Q: The target is an Actinomycetota gamma-glutamylcyclotransferase AIG2-like domain-containing protein, and the binder is a nanobody, numbered sequentially along its chain.

Target: MTRLAVFAYGSLASMASAERTLERPVPNAGLARLTGWRRRWSQARDNLRSEKTFARADDGTVPPHCLGLNIERSADPGPNGVLIEIAEDELDRLGVREMRYDRIDVTAEIATEGRLEFDRVFTFTAKSRNHAETPPPGAVILASYTRAVEAAFEALGPGELDLFRETTDPRPVDVVEGVLVRDQIPVGNPRDW

Starting nanobody: QVQLQESGGGSVQAGGSLRLSCVASGSGSIIEFADWYRQAPGKQRELVAGIDIDGEPFYGDFVKGRFTISRDNAKNTVYLQMDSLKPEDTAVYYCAAIMMPKISFAQFYWGHGTQVTVSS

Predicted structure:
């Protein structure tokens, strides 16, 4: 039986969040590093014309874009993350959650302490239309997104949050509190960011 | 100052119809995206329908073809045609809109709400 995993490097590293998407218990299937890549704030979601819109809590302004985490090829840092075992028929469900990303095979680039137990490991890199080398004007990062990601890495174990911070580029825009004001979010997808 | 004003609410018998209007006024801003929400006493607010600037509609599951959202950009107005009304449609209906001003970032606004009451 072919064993498949996804390498989660952002909000999907939350087992609770992954469980809501996959509608089943999602155990931690191992810590990992992704060699040959770096983690950046270069996924841009159109905050006006997508499945969700957040307004700034302080003044009601609607930022044109919200940034999320992405990975890009790089000679150096290997971002940390967690492996999630998945069934082949669950890849479509993850695709709905990761609608702004392409799924890629990174099996050869996964580093674990022990032997890799999976035949194939996938992860997600931003689609070209959702990639922003530099932030679009007015782009923000939602505070709820940042809190969720850092809580996820804190829960993965000692040192994982520090490593996340050391292997992620600096935030290039303001972090703001948002309120969900337009909601066309698919069932099981994150609603707080 | 931008304002959203709902109208067209009222009382009707089950099976009847109402047409709600939401007019945006102020500073030359246009409606980029507008939603209708409803809230009955003791219940959570729920999405009824939404419409983008191109006229593409979205409907909540409970609508089941009974309601139609539309817009008139020349009047900066969004409409909700509600047909085949049921007592469970009784609620305060709120317009919410993302307004696109000429030279600043988009802004979100709520309307004040209009009561819809459907008698059995």
């Amino acid at each position: 039986m072919t064993r498949l995993a996804v390498f989660a490097y952002g909000s999907l590293a939350s087992m609770a969040s992954a469980e809501r998407t996959l509608e089943r218990p999602v155990p931690n299937a191992g810590l990992a590093r992704l060699t040959g890549w770096r983690r950046r704030w270069s996924q841009a979601r159109d905050n006006l014309r997508s499945e969700k819109t957040f307004a700034r809590a302080d003044d009601g302004t609607v930022p044109p874009h919200c940034l999320g985490l992405n990975i890009e090829r790089s000679a150096d840092p290997g971002p940390n993350g967690v492996l999630i075992e998945i069934a082949e028929d669950e890849l479509d469900r993850l695709g709905v959650r990761e609608m702004r990303y392409d799924r890629i095979d990174v099996t050869a680039e996964i580093a674990t302490e022990g032997r890799l137990e999976f035949d194939r490991v996938f992860t997600f890199t931003a689609k070209s239309r959702n990639h922003a080398e530099t932030p679009p004007p007015g782009a923000v990062i939602l505070a709820s997104y940042t809190r969720a990601v850092e809580a996820a890495f804190e829960a993965l174990g000692p040192g994982e949050l520090d490593l996340f911070r050391e292997t992620t580029d600096p935030r290039p825009v303001d972090v703001v509190e948002g309120v969900l004001v337009r909601d066309q979010i698919p069932v099981g997808n994150p609603r707080d960011w | 100052q931008v304002q959203l004003q709902e109208s067209g609410g009222g009382s009707v018998q089950a099976g009847g119809s109402l047409r709600l209007s939401c007019v945006a006024s102020g500073s030359g801003s246009i409606i980029e995206f507008a939603d209708w929400y409803r809230q009955a006493p003791g219940k959570q607010r729920e999405l009824v329908a939404g419409i983008d600037i191109d006229g593409e509609p979205f409907y909540g599951d409970f609508v089941k073809g009974r309601f139609t959202i539309s817009r008139d950009n020349a009047k900066n107005t969004v409409y909700l045609q509600m047909d085949s009304l049921k007592p469970e449609d009784t609620a305060v209906y709120y317009c919410a809109a993302i307004m696109m001003p000429k030279i600043s970032f988009a802004q979100f606004y709520w309307g004040h709400g209009t009561q819809v009451t459907v008698s059995s």

How does this design sit?

A: The model cannot place it with confidence. Every structure and outcome here is a computed prediction, with no binding measurements behind it.

Q: Each step makes swaps in the baseline, the best nanobody so far. What about F33Y/I53D/A106Y, one in each CDR, with no reliable contacts to start from?

A: It comes out ahead in the prediction and becomes the baseline. Tyr33 packs against target Leu48, Arg49 and Arg182, while Asp53 grazes Arg49. Tyr106 rests on target Leu48 and makes a backbone hydrogen bond with target Val62. The tyrosines may anchor the pose, though no swap is tested alone.

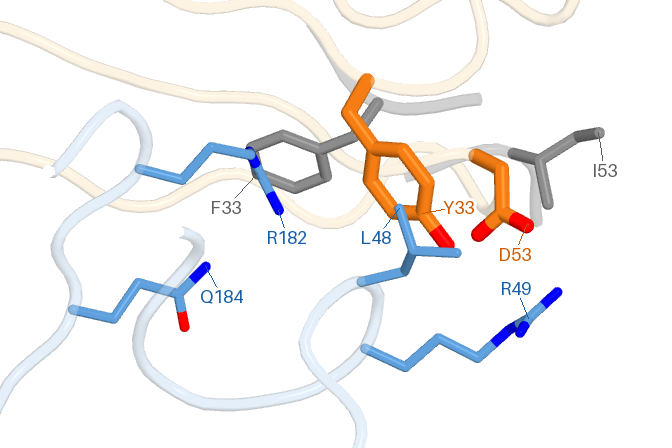
F33Y/I53D near target Leu48, Arg49, Arg182 and Gln184, with old side chains gray, new ones orange and target residues blue. Only one of the repeated predictions is pictured each time, with dashes for its possible hydrogen bonds; the text counts only contacts that most of the models share.

Q: And S29V/F105V? Ser29 in CDR1 has no steady contact, and Phe105 in CDR3 leans on target Thr61.

A: The calculation favors it, so both are kept. Val29 makes no steady contact either and Val105 only brushes Thr61, leaving the gain unexplained.

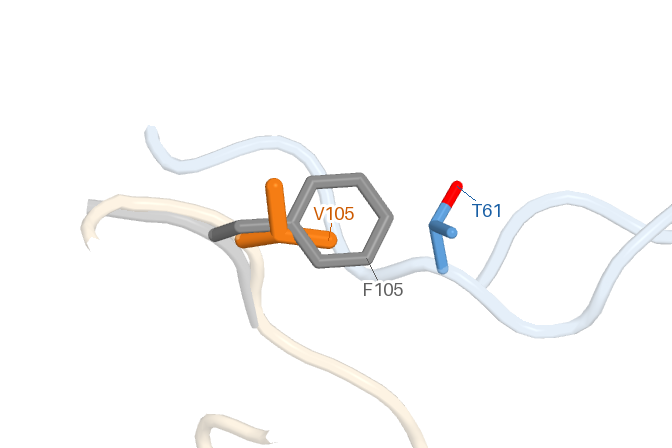
F105V beside target Thr61.

Q: In D52N/Q107F, Asp52 in CDR2 grazes target Arg49 and Arg182. Gln107 in CDR3 hydrogen-bonds to the backbone of target Asp59 and packs on target Gly60 and Thr61. What happens?

A: This comes out behind. Asn52 grazes only Arg49, and Phe107 keeps the packing but cannot make that hydrogen bond. Binder Tyr37 also loses its bond to the backbone of target Val181, and binder Ile98 leaves target Val62 and Arg182. These losses may outweigh extra packing by binder Tyr106.

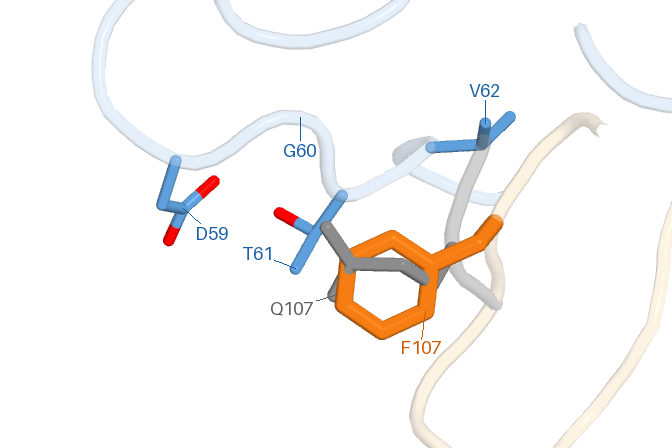
Q107F with target Asp59, Gly60, Thr61 and Val62.

Q: What of Q107F/F108Y? Besides Gln107, it changes Phe108, which touches target Val181 and shares a backbone hydrogen bond with target Gly60.

A: It is strongly disfavored. Tyr108 packs on target Val181 and Arg182, but the bonds to Asp59 and Gly60 vanish, and binder Tyr37 and Ile98 suffer the same losses. CDR3 may be seated differently.

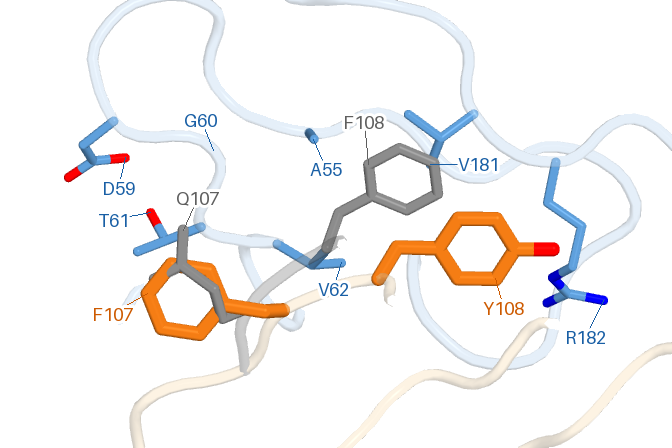
Q107F/F108Y with target Asp59 through Val62, Val181 and Arg182.

Q: M99I/F108Y changes the same Phe108 along with Met99, a CDR3 residue without steady contacts. How does it fare?

A: It comes out far behind. No reliable pose remains, so contacts cannot tell us why.

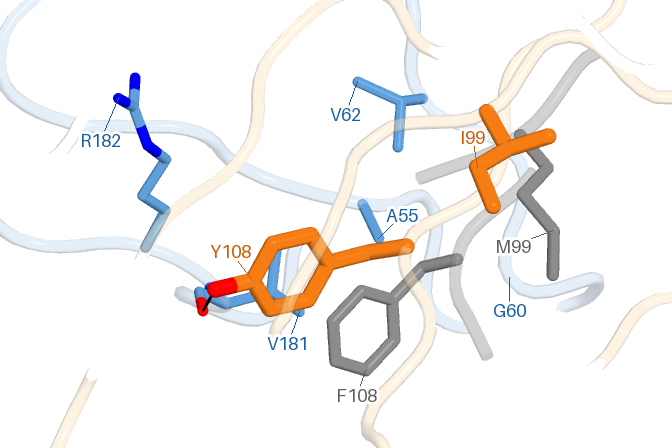
M99I/F108Y with target Gly60, Val62, Val181 and Arg182.

Q: Y33E/A34Q alters CDR1, where Tyr33 lies against target Leu48, Arg49 and Arg182, and Ala34 skims Arg182. The result?

A: The calculation strongly disfavors it, and the pose is again uncertain. Glutamate complements arginine's charge but probably cannot replace the ring's broad surface. Gln34 may contribute too.

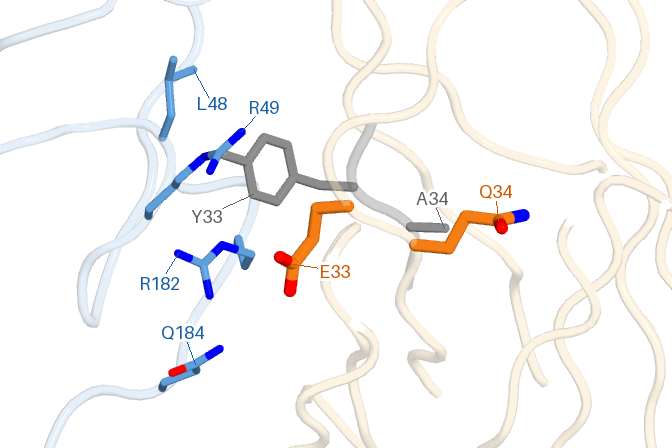
Y33E/A34Q near target Leu48, Arg49, Arg182 and Gln184.

Q: Y33T/D54Y replaces that tyrosine and CDR2's Asp54, which forms a salt bridge with target Arg49. Where does it land?

A: Behind the baseline. Thr33 hardly reaches target Leu48 and Arg49, Tyr54 only grazes Arg49, and binder Phe108 loses its backbone bond. Thinner packing around Arg49 is a plausible cause.

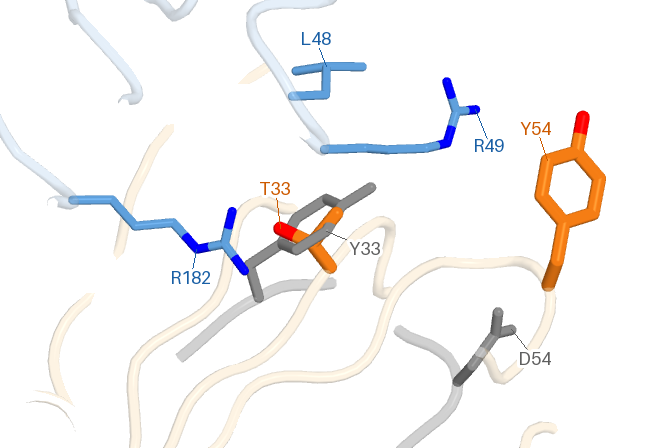
Y33T/D54Y with target Leu48, Arg49 and Arg182.

Q: What about E32I/Q107F? Glu32 in CDR1 has no steady contact, and Gln107 still holds the target's Asp59 to Thr61 loop.

A: The pair comes out ahead and is carried forward. Ile32 packs on target Leu48 and Arg49, and Phe107 on Gly60 and Thr61. Binder Asp35 gains a hydrogen bond to target Gln184, and binder Ile98 reaches target Thr53, although the Asp54 salt bridge and Tyr37 bond disappear. Since Q107F is disfavored with its earlier partners, Ile32's hydrophobic contact probably matters.

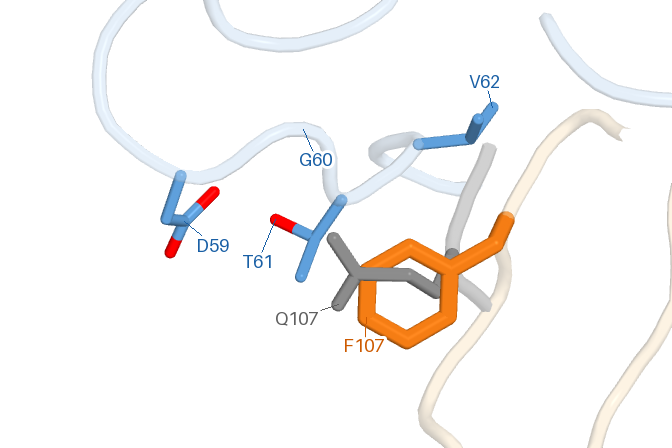
Q107F against target Asp59, Gly60, Thr61 and Val62.

Q: In M100E/F108Y, CDR3's Met100 lacks steady contacts, while Phe108 now lies on target Val181 and Arg182. What is the outcome?

A: It is favored and becomes the baseline. Glu100 has no steady partner, and Tyr108 keeps the same packing. Binder Tyr33 replaces Asp35 in bonding to target Gln184, and binder Asp53 settles against target Arg49. Given the earlier F108Y results, the gain may depend on Glu100 or the altered background.

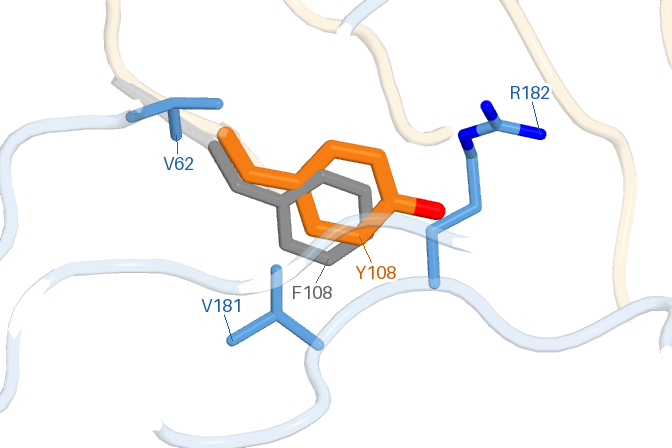
F108Y with target Val62, Val181 and Arg182.

Q: And I30R/F58N/Y108L? Ile30 in CDR1 has no steady contact, Phe58 in CDR2 packs on target Gln184, and Tyr108 covers target Val181 and Arg182.

A: That comes out far behind. Asn58 hydrogen-bonds to Gln184, but Leu108 touches only Val181, and Arg30 brings positive charge close to target Arg49. Repulsion and the loss of two rings could each hurt.

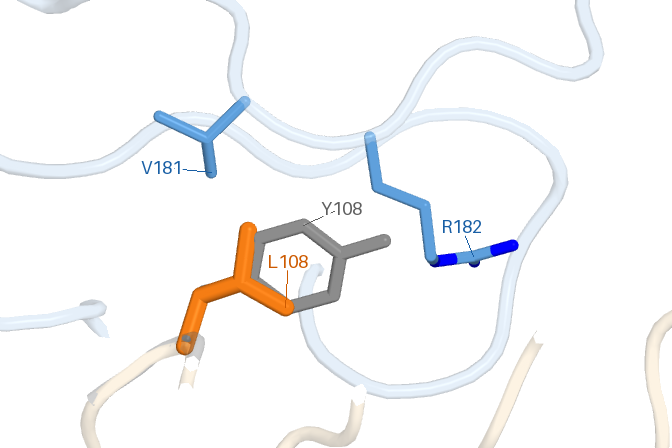
Y108L beside target Val181 and Arg182.

Q: I32V/F107I changes Ile32, on target Leu48 and Arg49, and Phe107, on target Gly60 and Thr61. How does it compare?

A: It is heavily disfavored by the calculation. Val32 retains only Leu48 and Ile107 only Thr61. Both remain hydrophobic, so the trouble is probably shorter reach.

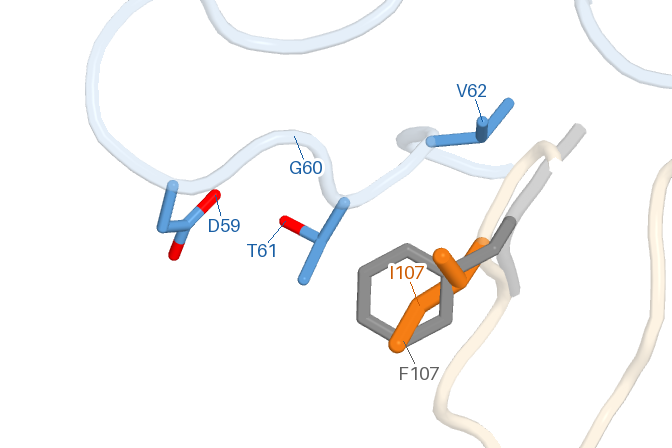
F107I with target Asp59, Gly60, Thr61 and Val62.

Q: What about F107L/Y108S, at the neighboring rings on target Gly60 and Thr61, and Val181 and Arg182?

A: The prediction puts it behind. Leu107 loses Gly60, Ser108 loses Arg182, and binder Ile98 leaves target Leu48. Smaller side chains seem to cover this surface less well.

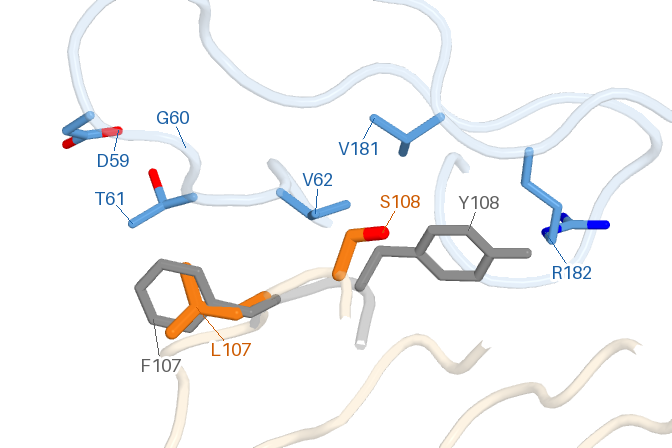
F107L/Y108S with target Asp59 through Val62, Val181 and Arg182.

Q: D54Y/P101V changes a CDR2 and a CDR3 residue, neither with a steady contact at this point. What follows?

A: It comes out ahead, and both swaps stay. Tyr54 packs on target Arg49 while binder Asp53 loses its packing there, and Val101 has no steady contact. Unlike the earlier D54Y step, this one keeps Tyr33 and has no Asp54 salt bridge to give up, which may explain the difference.

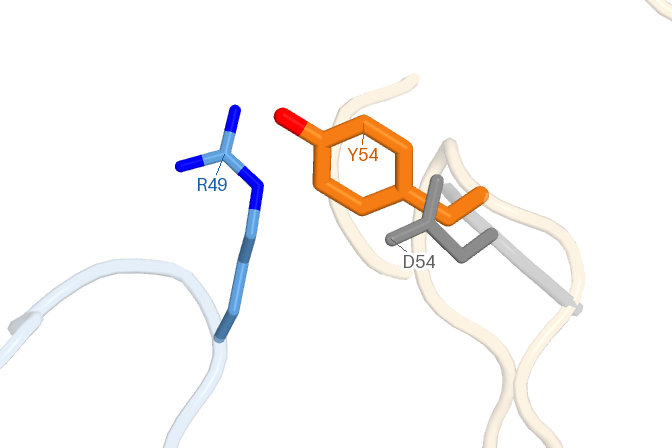
D54Y beside target Arg49.

Q: In D52S/F58Y, Asp52 skims target Arg49 and Phe58 rests on target Gln184. What does that do?

A: It comes out level, so the baseline stands. Ser52 has no steady contact and Tyr58 keeps the packing, suggesting that the aspartate and the added hydroxyl matter little here.

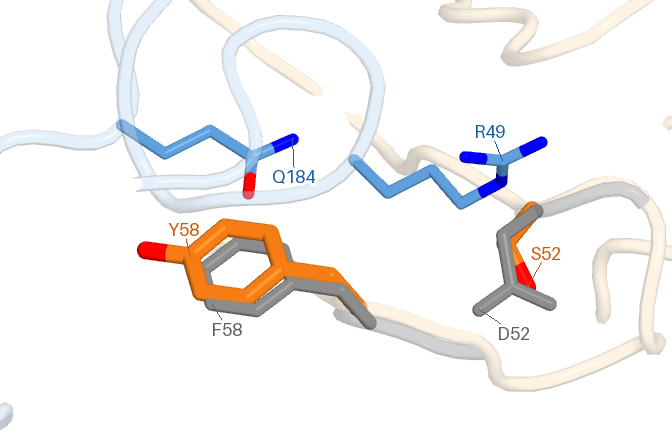
D52S/F58Y with target Arg49 and Gln184.

Q: And Y33R/D35G? Tyr33 packs on target Arg49 and Arg182, Asp35 on Arg182, and both now hydrogen-bond to target Gln184.

A: The calculation strongly disfavors it. Arg33 still touches both arginines, but Gly35 contacts nothing steadily and the bonds to Gln184 go. Binder Leu47 and Tyr54 lose their packing too. Added positive charge probably suits this patch poorly.

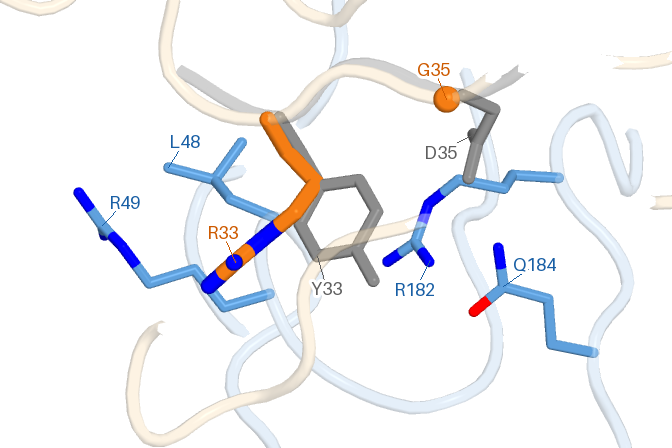
Y33R/D35G with target Leu48, Arg49, Arg182 and Gln184.

Q: What does Y33F/D35A do to those same contacts?

A: It comes out far behind. Phe33 keeps only target Arg182, Ala35 has no steady contact, and binder Ile32, Leu47 and Tyr54 lose packing. A ring alone seems insufficient without the polar groups that hold target Gln184, though the two swaps cannot be separated.

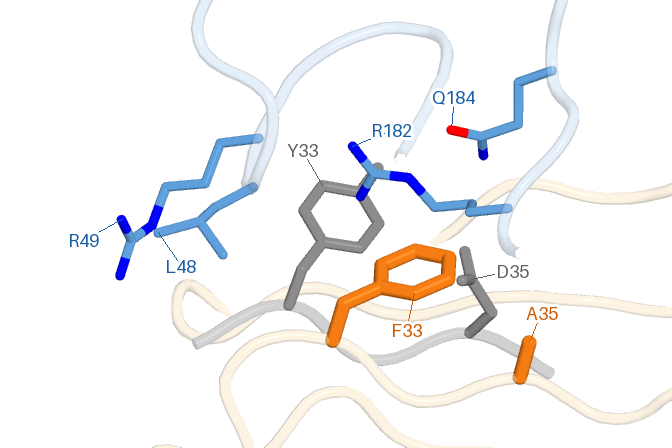
Y33F/D35A with target Leu48, Arg49, Arg182 and Gln184.

Q: Which design is best overall?

A: The baseline left by D54Y/P101V. It comes out far ahead of the start, with a confidently predicted interface.

Final nanobody: QVQLQESGGGSVQAGGSLRLSCVASGSGVIIIYADWYRQAPGKQRELVAGIDDYGEPFYGDFVKGRFTISRDNAKNTVYLQMDSLKPEDTAVYYCAAIMEVKISVYFYYWGHGTQVTVSS

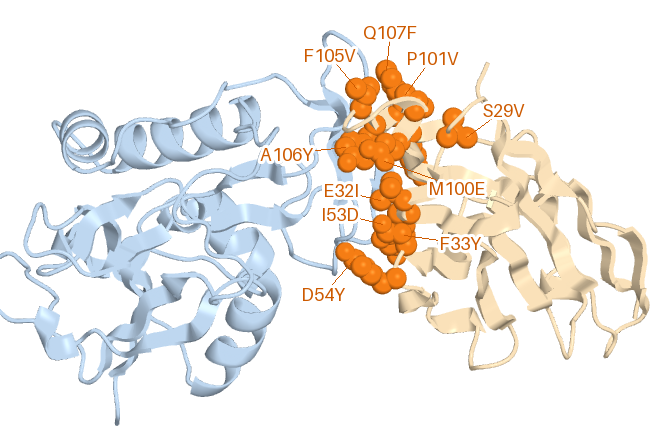
The final complex, with the target pale blue, the binder pale orange and side chains that differ from the start as orange spheres.

Q: What does this target want from a binder?

A: The predictions favor hydrophobic, aromatic and acidic side chains around target Leu48 and Arg49. Binder Ile32 covers both, Tyr33 and Tyr54 lie against the arginine, and Asp53 forms a salt bridge with it. At target Arg182 and Gln184, they favor Tyr33 and Asp35 for packing and hydrogen bonds, with framework Leu47 and an aromatic residue at binder position 58 against the glutamine.

In CDR3, they favor bulk: Ile98 on target Leu48 and Thr53, Tyr106 on target Leu48, Val62 and Pro64 with a backbone bond to Val62, Phe107 on target Gly60 and Thr61, and Tyr108 on target Val181 and Arg182.

They disfavor designs that put positive charge near target Arg49, shrink binder positions 32, 107 or 108, or give up Tyr33 and Asp35. These preferences come from combined swaps, and the same swap can fare differently in different company.